User: A proline juts from a loop at this site on a DUF4440 domain-containing protein from Bacteroidota. How does a 94-residue minibinder fit around it?

Target: MKPTYLLTLLALAFCFSTTAQTCLTEASIKALDAQWEEKNLNPEPEFFKNILSDNFTWIHNHVSSVDNKESVVKRAERQVANDGSNTRSRIQSEVKVAITGKTAIVTGYTIVDRGPTPIKYHFMRTYVEVDGKCLLVGNHTMAIPEEE

Starting binder: SRERARFFEEVGDDSERRGFEALVRFLRRRDVPSALSDLLLRRVLAAIAGEPLPPVPPAIRKADVLRTQREFALFTDGSDYVFDAFREIWEELP

Here is the predicted structure of the unmutated complex.
């Protein structure tokens, strides 16, 4: 093999080996956030154990109701034991991702139908890349009054 | 109360207790018909305990259930048992 081809092959192999995939892209974070919604509809405790940071905090609405990782996992375990959640649907809209350094902020709306009628929530979720994994660190959800 | 706190130590977790306590705070601050208020509290406790649900009194109206559920959601997104109670009461009314 000519020396020129060897250097070209090594350069190509080096280029390929320096290419890394990251969870911190708009597409990857939107997909992960869609999984968050799907697993809140169809709970899987292992999903929550893997995605939630140990210091995860979920603030619900304007009342001081705060969930942590343990409470979310325990709720998912209870829901699976009772043949799932009683939520009928969760539909996202207007999902936006803003990435700064290792942090992604996701905002949008979720229409949650627990009956008798659906409720629309505004959300803000914070994801952080830690050791090559994107963990959900914060969630704030707030119900939006219906327009007349 | 001491009785409700002991109940949650035995049958519920912190998330369910906080959802029930949010319902109590909400009902104190709203003009909810007393029959519906009493039924909601009793049904949520029974559901958490895995006990038979109290029947829906005939005086309760679907419009009151819907309005109360929507106002509660603006107050907090609460526990699943609270939202299940709203839906189940609605479905049992004519």
């Amino acid at each position: 093999m000519k020396p020129t081809y060897l250097l070209t092959l090594l350069a190509l192999a080096f280029c390929f080996s320096t290419t890394a995939q990251t969870c911190l892209t708009e597409a990857s974070i939107k997909a992960l956030d869609a999984q968050w919604e799907e697993k809140n509809l169809n709970p899987e405790p292992e999903f929550f154990k893997n995605i939630l940071s140990d210091n995860f905090t979920w603030i619900h609405n304007h009342v001081s109701s705060v969930d942590n990782k343990e409470s979310v996992v325990k709720r998912a375990e209870r829901q699976v034991a009772n043949d799932g959640s009683n939520t009928r649907s969760r539909i996202q809209s207007e999902v936006k991702v803003a990435i700064t350094g290792k942090t992604a902020i996701v905002t949008g709306y979720t229409i949650v139908d627990r009956g008798p009628t659906p409720i629309k929530y505004h959300f803000m979720r914070t994801y952080v890349e830690v050791d090559g994994k994107c963990l959900l660190v914060g969630n704030h959800t707030m119900a939006i009054p219906e327009e007349e | 109360s001491r009785e409700r706190a002991r109940f949650f130590e035995e049958v519920g977790d912190d998330s369910e207790r906080r959802g029930f306590e949010a319902l109590v705070r909400f009902l104190r601050r709203r003009d909810v018909p007393s029959a519906l208020s009493d039924l909601l509290l009793r049904r949520v406790l029974a559901a958490i305990a895995g006990e038979p649900l109290p029947p829906v009194p005939p005086a309760i109206r679907k419009a009151d259930v819907l309005r109360t559920q929507r106002e509660f959601a603006l107050f907090t997104d609460g526990s699943d048992y609270v939202f299940d109670a709203f839906r189940e009461i609605w479905e049992e009314l004519p």

Model: All structures and binding effects here are computed, not measured. Binder helices 4 and 5 meet the loop carrying target Pro116, while binder Asp77 reaches target His60 and Tyr121 on the strands. Binder Arg18 forms a salt bridge with target Asp67, as binder Asp13 and Glu16 do with target Arg78. Each step edits the reference, meaning the best binder so far.

User: Do R25M, F86K and R87M improve binding?

Model: No, predicted binding is far worse, with no reliable pose. Binder Arg87 loses the side chain that hydrogen-bonds to the backbone of target Arg114. That may matter, since binder Arg25 and Phe86 only graze the target, but the edits cannot be separated.

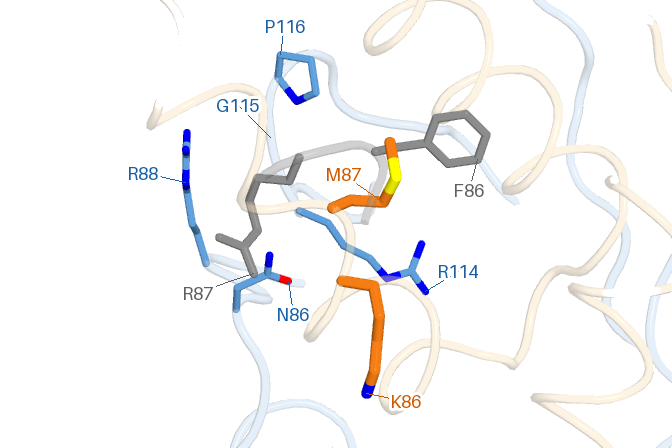
R87M and F86K near target Arg114, Gly115 and Pro116, with old side chains gray, new ones orange and target residues blue. Each close-up shows one of several predicted models, with close polar atoms joined by dashes; a bond that most other predictions lack is treated as absent in the text.

User: Should T76S go into affinity maturation?

Model: Yes; it is predicted to boost binding and joins the reference. Both threonine and serine only brush target Asn61 and Val63. Next door, binder Asp77 trades a hydrogen bond to target Thr141 for one to target Tyr121 and gains a salt bridge with target Arg114. Dropping the methyl may let the binder's loop settle differently.

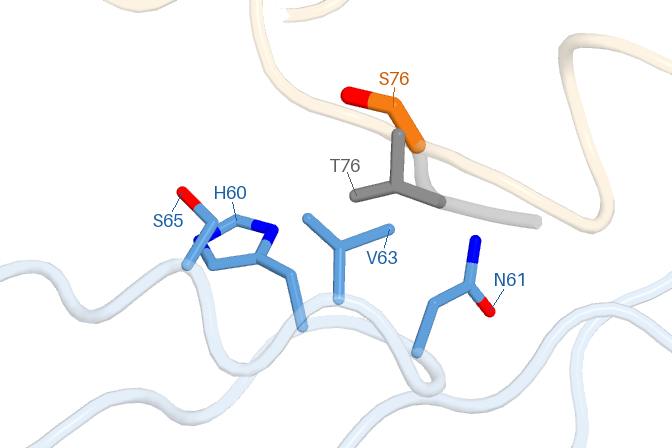
T76S beside target His60, Asn61, Val63 and Ser65.

User: Would the Q69M, L74S, W90L variant bind better or worse?

Model: Far worse than the reference in prediction, with no dependable placement. Binder Gln69 gives up its hydrogen bond to the backbone of target Gly115. Smaller side chains also replace binder Leu74, against target Ala143 and Pro145, and binder Trp90, against target Pro116, probably costing nonpolar packing.

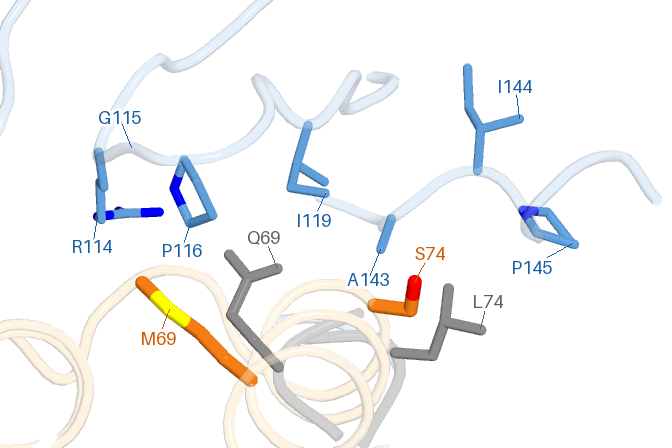
L74S and Q69M near target Gly115, Pro116, Ala143 and Pro145.

User: Do D13E, L74R and S76R hurt binding?

Model: Yes, predicted binding suffers greatly, and the pose becomes uncertain. D13E keeps the charge that pairs with target Arg78, so the arginines are likelier culprits: one brings charge to a nonpolar patch, the other adds bulk near target Asn61.

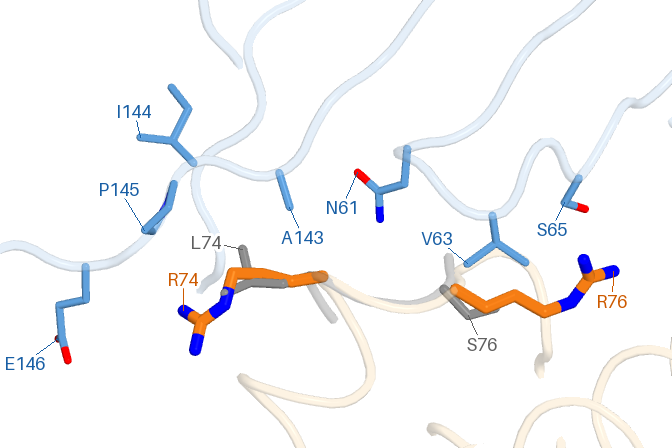
L74R and S76R, overlaid on the earlier pose, near target Asn61, Val63, Ala143 and Pro145.

User: How do Q69Y, Y81H and E92A fare?

Model: They fare better in prediction, and all carry forward. Binder Tyr69 keeps glutamine's hydrogen bond to the backbone of target Gly115, adds one to that of target Thr117, and lies along the loop as far as target Ile119. Its broad ring plausibly explains the gain, as binder His81 and Ala92 make no lasting contact, though it is not tested alone.

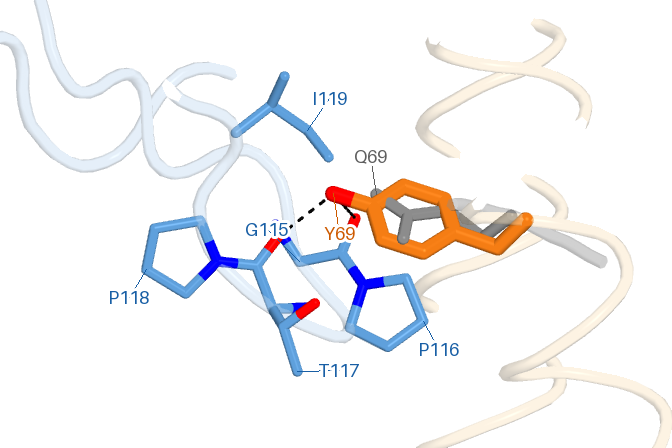
Q69Y against target Gly115, Pro116, Thr117 and Ile119.

User: Do Y69L, S76T and D80H improve binding?

Model: No, modelled binding is far worse, without a credible pose. Leucine cannot make binder Tyr69's hydrogen bonds, S76T reverses a favorable edit, and D80H replaces the partner of target Gln79. Any of these could contribute.

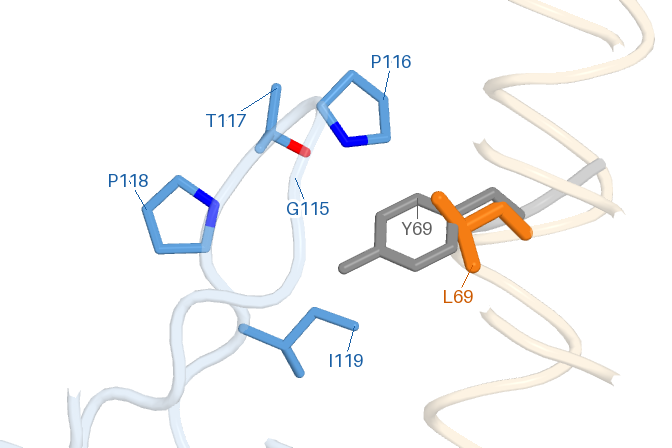
Y69L beside target Gly115, Pro116, Thr117 and Ile119.

User: Should D13R, Y69E and A92R go into maturation?

Model: No; they seem to undermine predicted binding severely, leaving no clear placement. The binder loses its ring against the target's Pro116 loop, and its Asp13 salt bridge with target Arg78 gives way to possible repulsion.

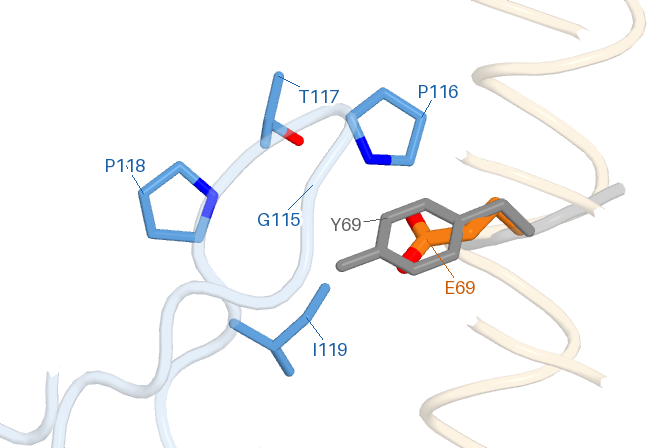
Y69E beside target Gly115, Pro116, Thr117 and Ile119.

User: Would the S79G variant bind better or worse?

Model: Better than the reference, by prediction, so it stays. Neither residue holds a target contact, so contacts don't explain this. Glycine may ease the binder's turn into helix 5.

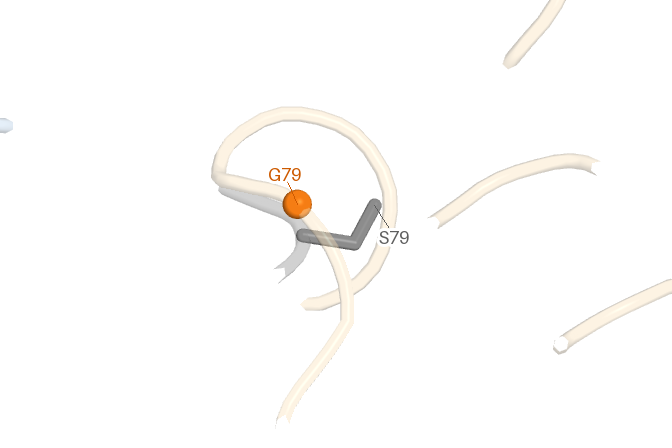
S79G, with no target residue close enough to draw.

User: Does R87H hurt binding?

Model: Yes, it hurts predicted binding. Histidine still rests against target Gly115, and the hydrogen bond moves to that residue's backbone from target Arg114's. Although a like-charge pairing with target Arg88 disappears, so does binder Glu91's salt bridge to it, which may offset any relief.

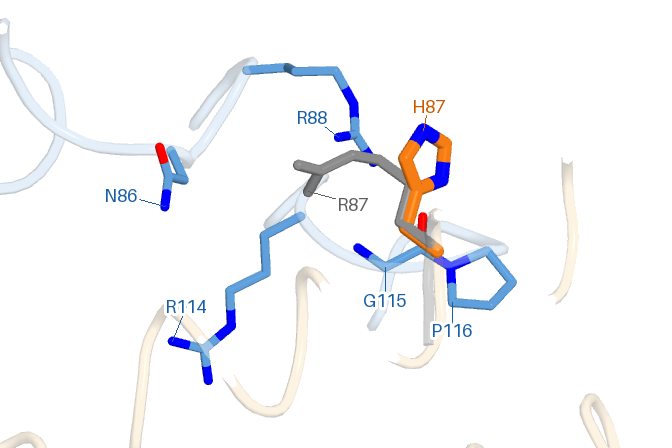
R87H among target Arg88, Arg114 and Gly115.

User: How does the S15W, F20Y, E71P variant compare?

Model: It is predicted to fare better and becomes the reference. Where binder Ser15 only skims target Arg75, Trp15 packs against both it and target His60. An indole suits these flat side chains and is the likeliest contributor, although binder Tyr20 and Pro71 could act indirectly. Binder Arg18 gains a hydrogen bond to target Ser65. Binder Asp77 swaps its salt bridge with target Arg114 for a backbone hydrogen bond and loses its hydrogen bond to target Tyr121.

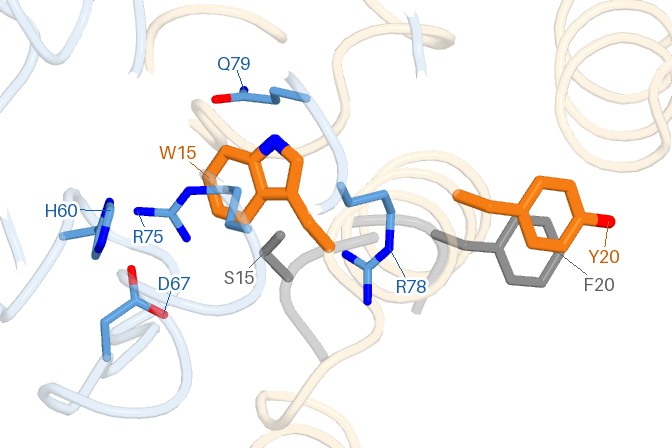
S15W and F20Y with target His60, Asp67 and Arg75.

User: Do D13R, R18D and D84Q improve binding?

Model: No, they make computed binding worse. Reversing binder Arg18's charge removes its links to target Ser65 and Asp67, probably the main cost. Binder Arg13 finds a hydrogen bond to target Asn82, and binder Gln84 preserves the one to target Asn86.

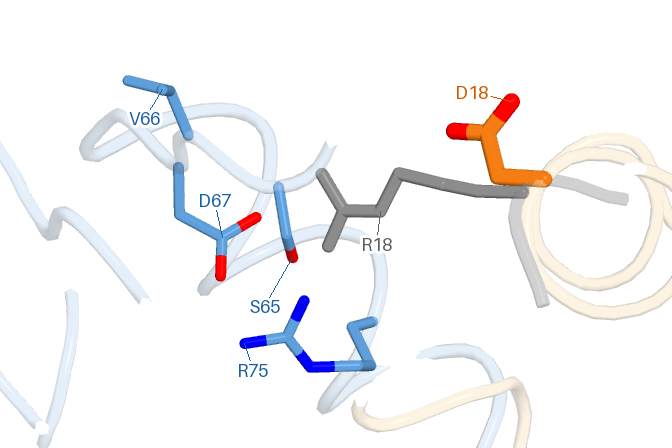
R18D near target Ser65, Asp67 and Arg75.

User: Do R18E, L66D and D84Q belong in the maturation round?

Model: No; predicted binding falls sharply. An acid at binder position 18 again loses target Ser65 and Asp67, while binder Gln84 now scarcely reaches target Asn86. Binder Asp66 and Arg70 gain hydrogen bonds to target Thr117, but binder Tyr69 loses its own. The new bonds apparently cannot compensate.

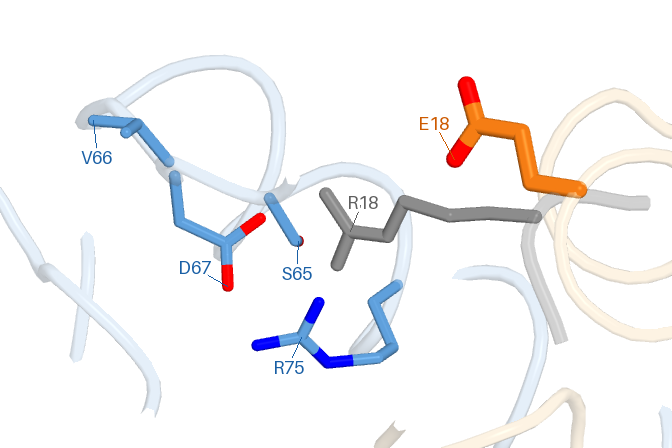
R18E near target Ser65, Asp67 and Arg75.

User: Would the A73S, L74Y, E91M variant bind the target better or worse than the reference?

Model: Far worse than the reference, as modelled. Contacts don't explain it: binder Ser73 still meets target Ile119, and binder Tyr74 keeps leucine's packing while adding hydrogen bonds to target Asn61 and His62. E91M loses only a glancing contact. Perhaps the added polarity or bulk fits poorly on this nonpolar surface.

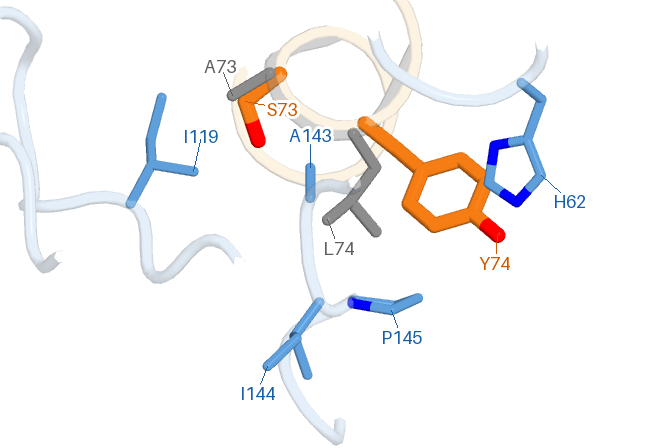
L74Y and A73S against target His62, Ile119, Ala143 and Pro145.

User: Do L66F, R70M and D77E hurt binding?

Model: Yes, the predicted loss is large. Binder Glu77 touches target His60 and Ser65 but lacks aspartate's hydrogen bonds to target His60 and Arg114 and its packing against target Tyr121. The extra methylene may misplace the acid. The other edits replace marginal contacts, with binder Met70 now reaching target Ile119, but could share the blame.

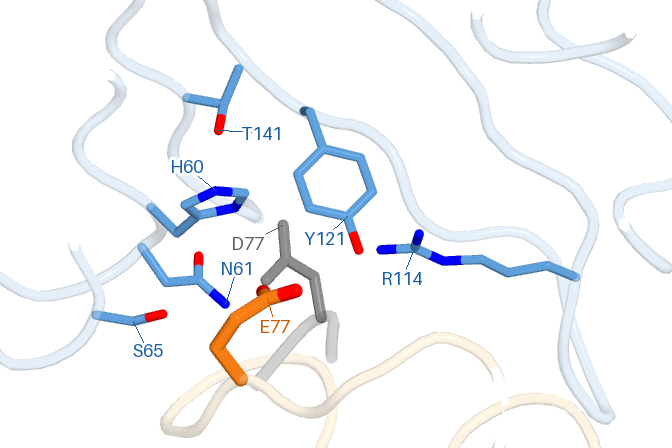
D77E among target His60, Ser65, Arg114 and Tyr121.

User: Briefly, how do F8K, R70L and F83G fare?

Model: They fare far worse in prediction. Glycine removes binder Phe83's ring from target Arg114 and may loosen helix 5. Binder Lys8 and Leu70 make only faint contacts, while binder Arg18, Tyr69 and Asp77 lose existing hydrogen bonds, suggesting a wider shift.

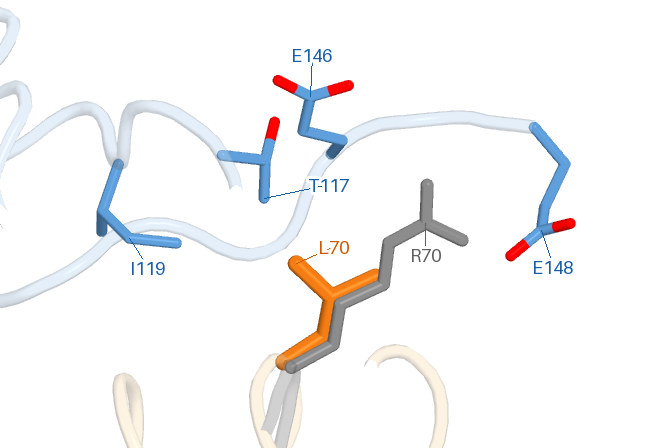
R70L near target Thr117, Ile119 and Glu146.

User: Do F8M, R18L and F86S improve binding?

Model: No, expected binding is far worse, and no trustworthy pose emerges. Leucine cannot replace binder Arg18's salt bridge with target Asp67, and serine offers little of binder Phe86's surface against target Pro116. Binder Phe8 lies off the interface, so its replacement might affect folding.

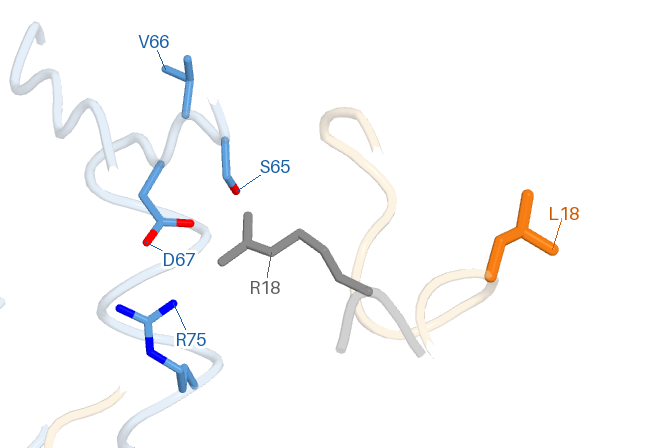
R18L, overlaid on the earlier pose, near target Ser65, Asp67 and Arg75.

User: Should R87H go into maturation on the current reference?

Model: No; it again seems to undermine predicted binding. Histidine keeps the packing against target Arg88 and Gly115 and adds hydrogen bonds to both, and binder Trp15 packs more widely. However, binder Arg18 and Asp77 lose their respective hydrogen bonds to target Ser65 and Arg114, so costs elsewhere may again outweigh local gains.

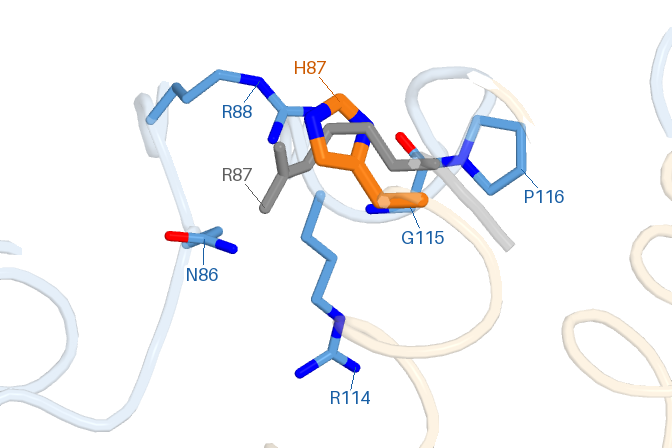
R87H beside target Arg88, Arg114 and Gly115.

User: Which design is best overall?

Model: The one carrying S15W, F20Y, Q69Y, E71P, T76S, S79G, Y81H and E92A. It is predicted to bind far better than the start, with a confidently modelled interface.

Final binder: SRERARFFEEVGDDWERRGYEALVRFLRRRDVPSALSDLLLRRVLAAIAGEPLPPVPPAIRKADVLRTYRPFALFSDGGDHVFDAFREIWEALP

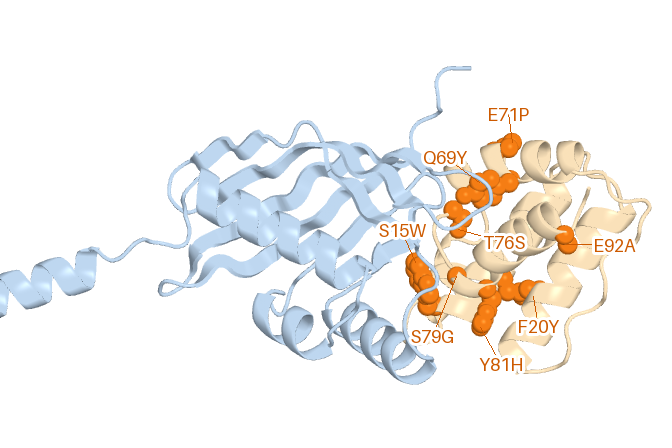
The final complex, with the target pale blue, the binder pale orange and side chains that differ from the start as orange spheres.

User: What does this target want from a binder?

Model: The predictions favor aromatic packing: binder Tyr69, Phe86 and Trp90 around target Pro116, binder Phe83 on target Arg114, and binder Trp15 on target His60 and Arg75. They favor modest nonpolar side chains at binder Ala73 and Leu74, facing target Ile119, Ala143 and Pro145. The apparent polar anchors are binder Arg18, paired with target Asp67, and the short acid of binder Asp77 at target His60. Most of this is inferred from combined edits, whereas single-edit steps support binder Ser76 over threonine, Gly79 over serine and Arg87 over histidine.

On the binder, the predictions argue against removing the positive charge at 18, putting polar side chains at 74, lengthening the acid at 77 or stripping rings from the interface, even when new hydrogen bonds appear in exchange.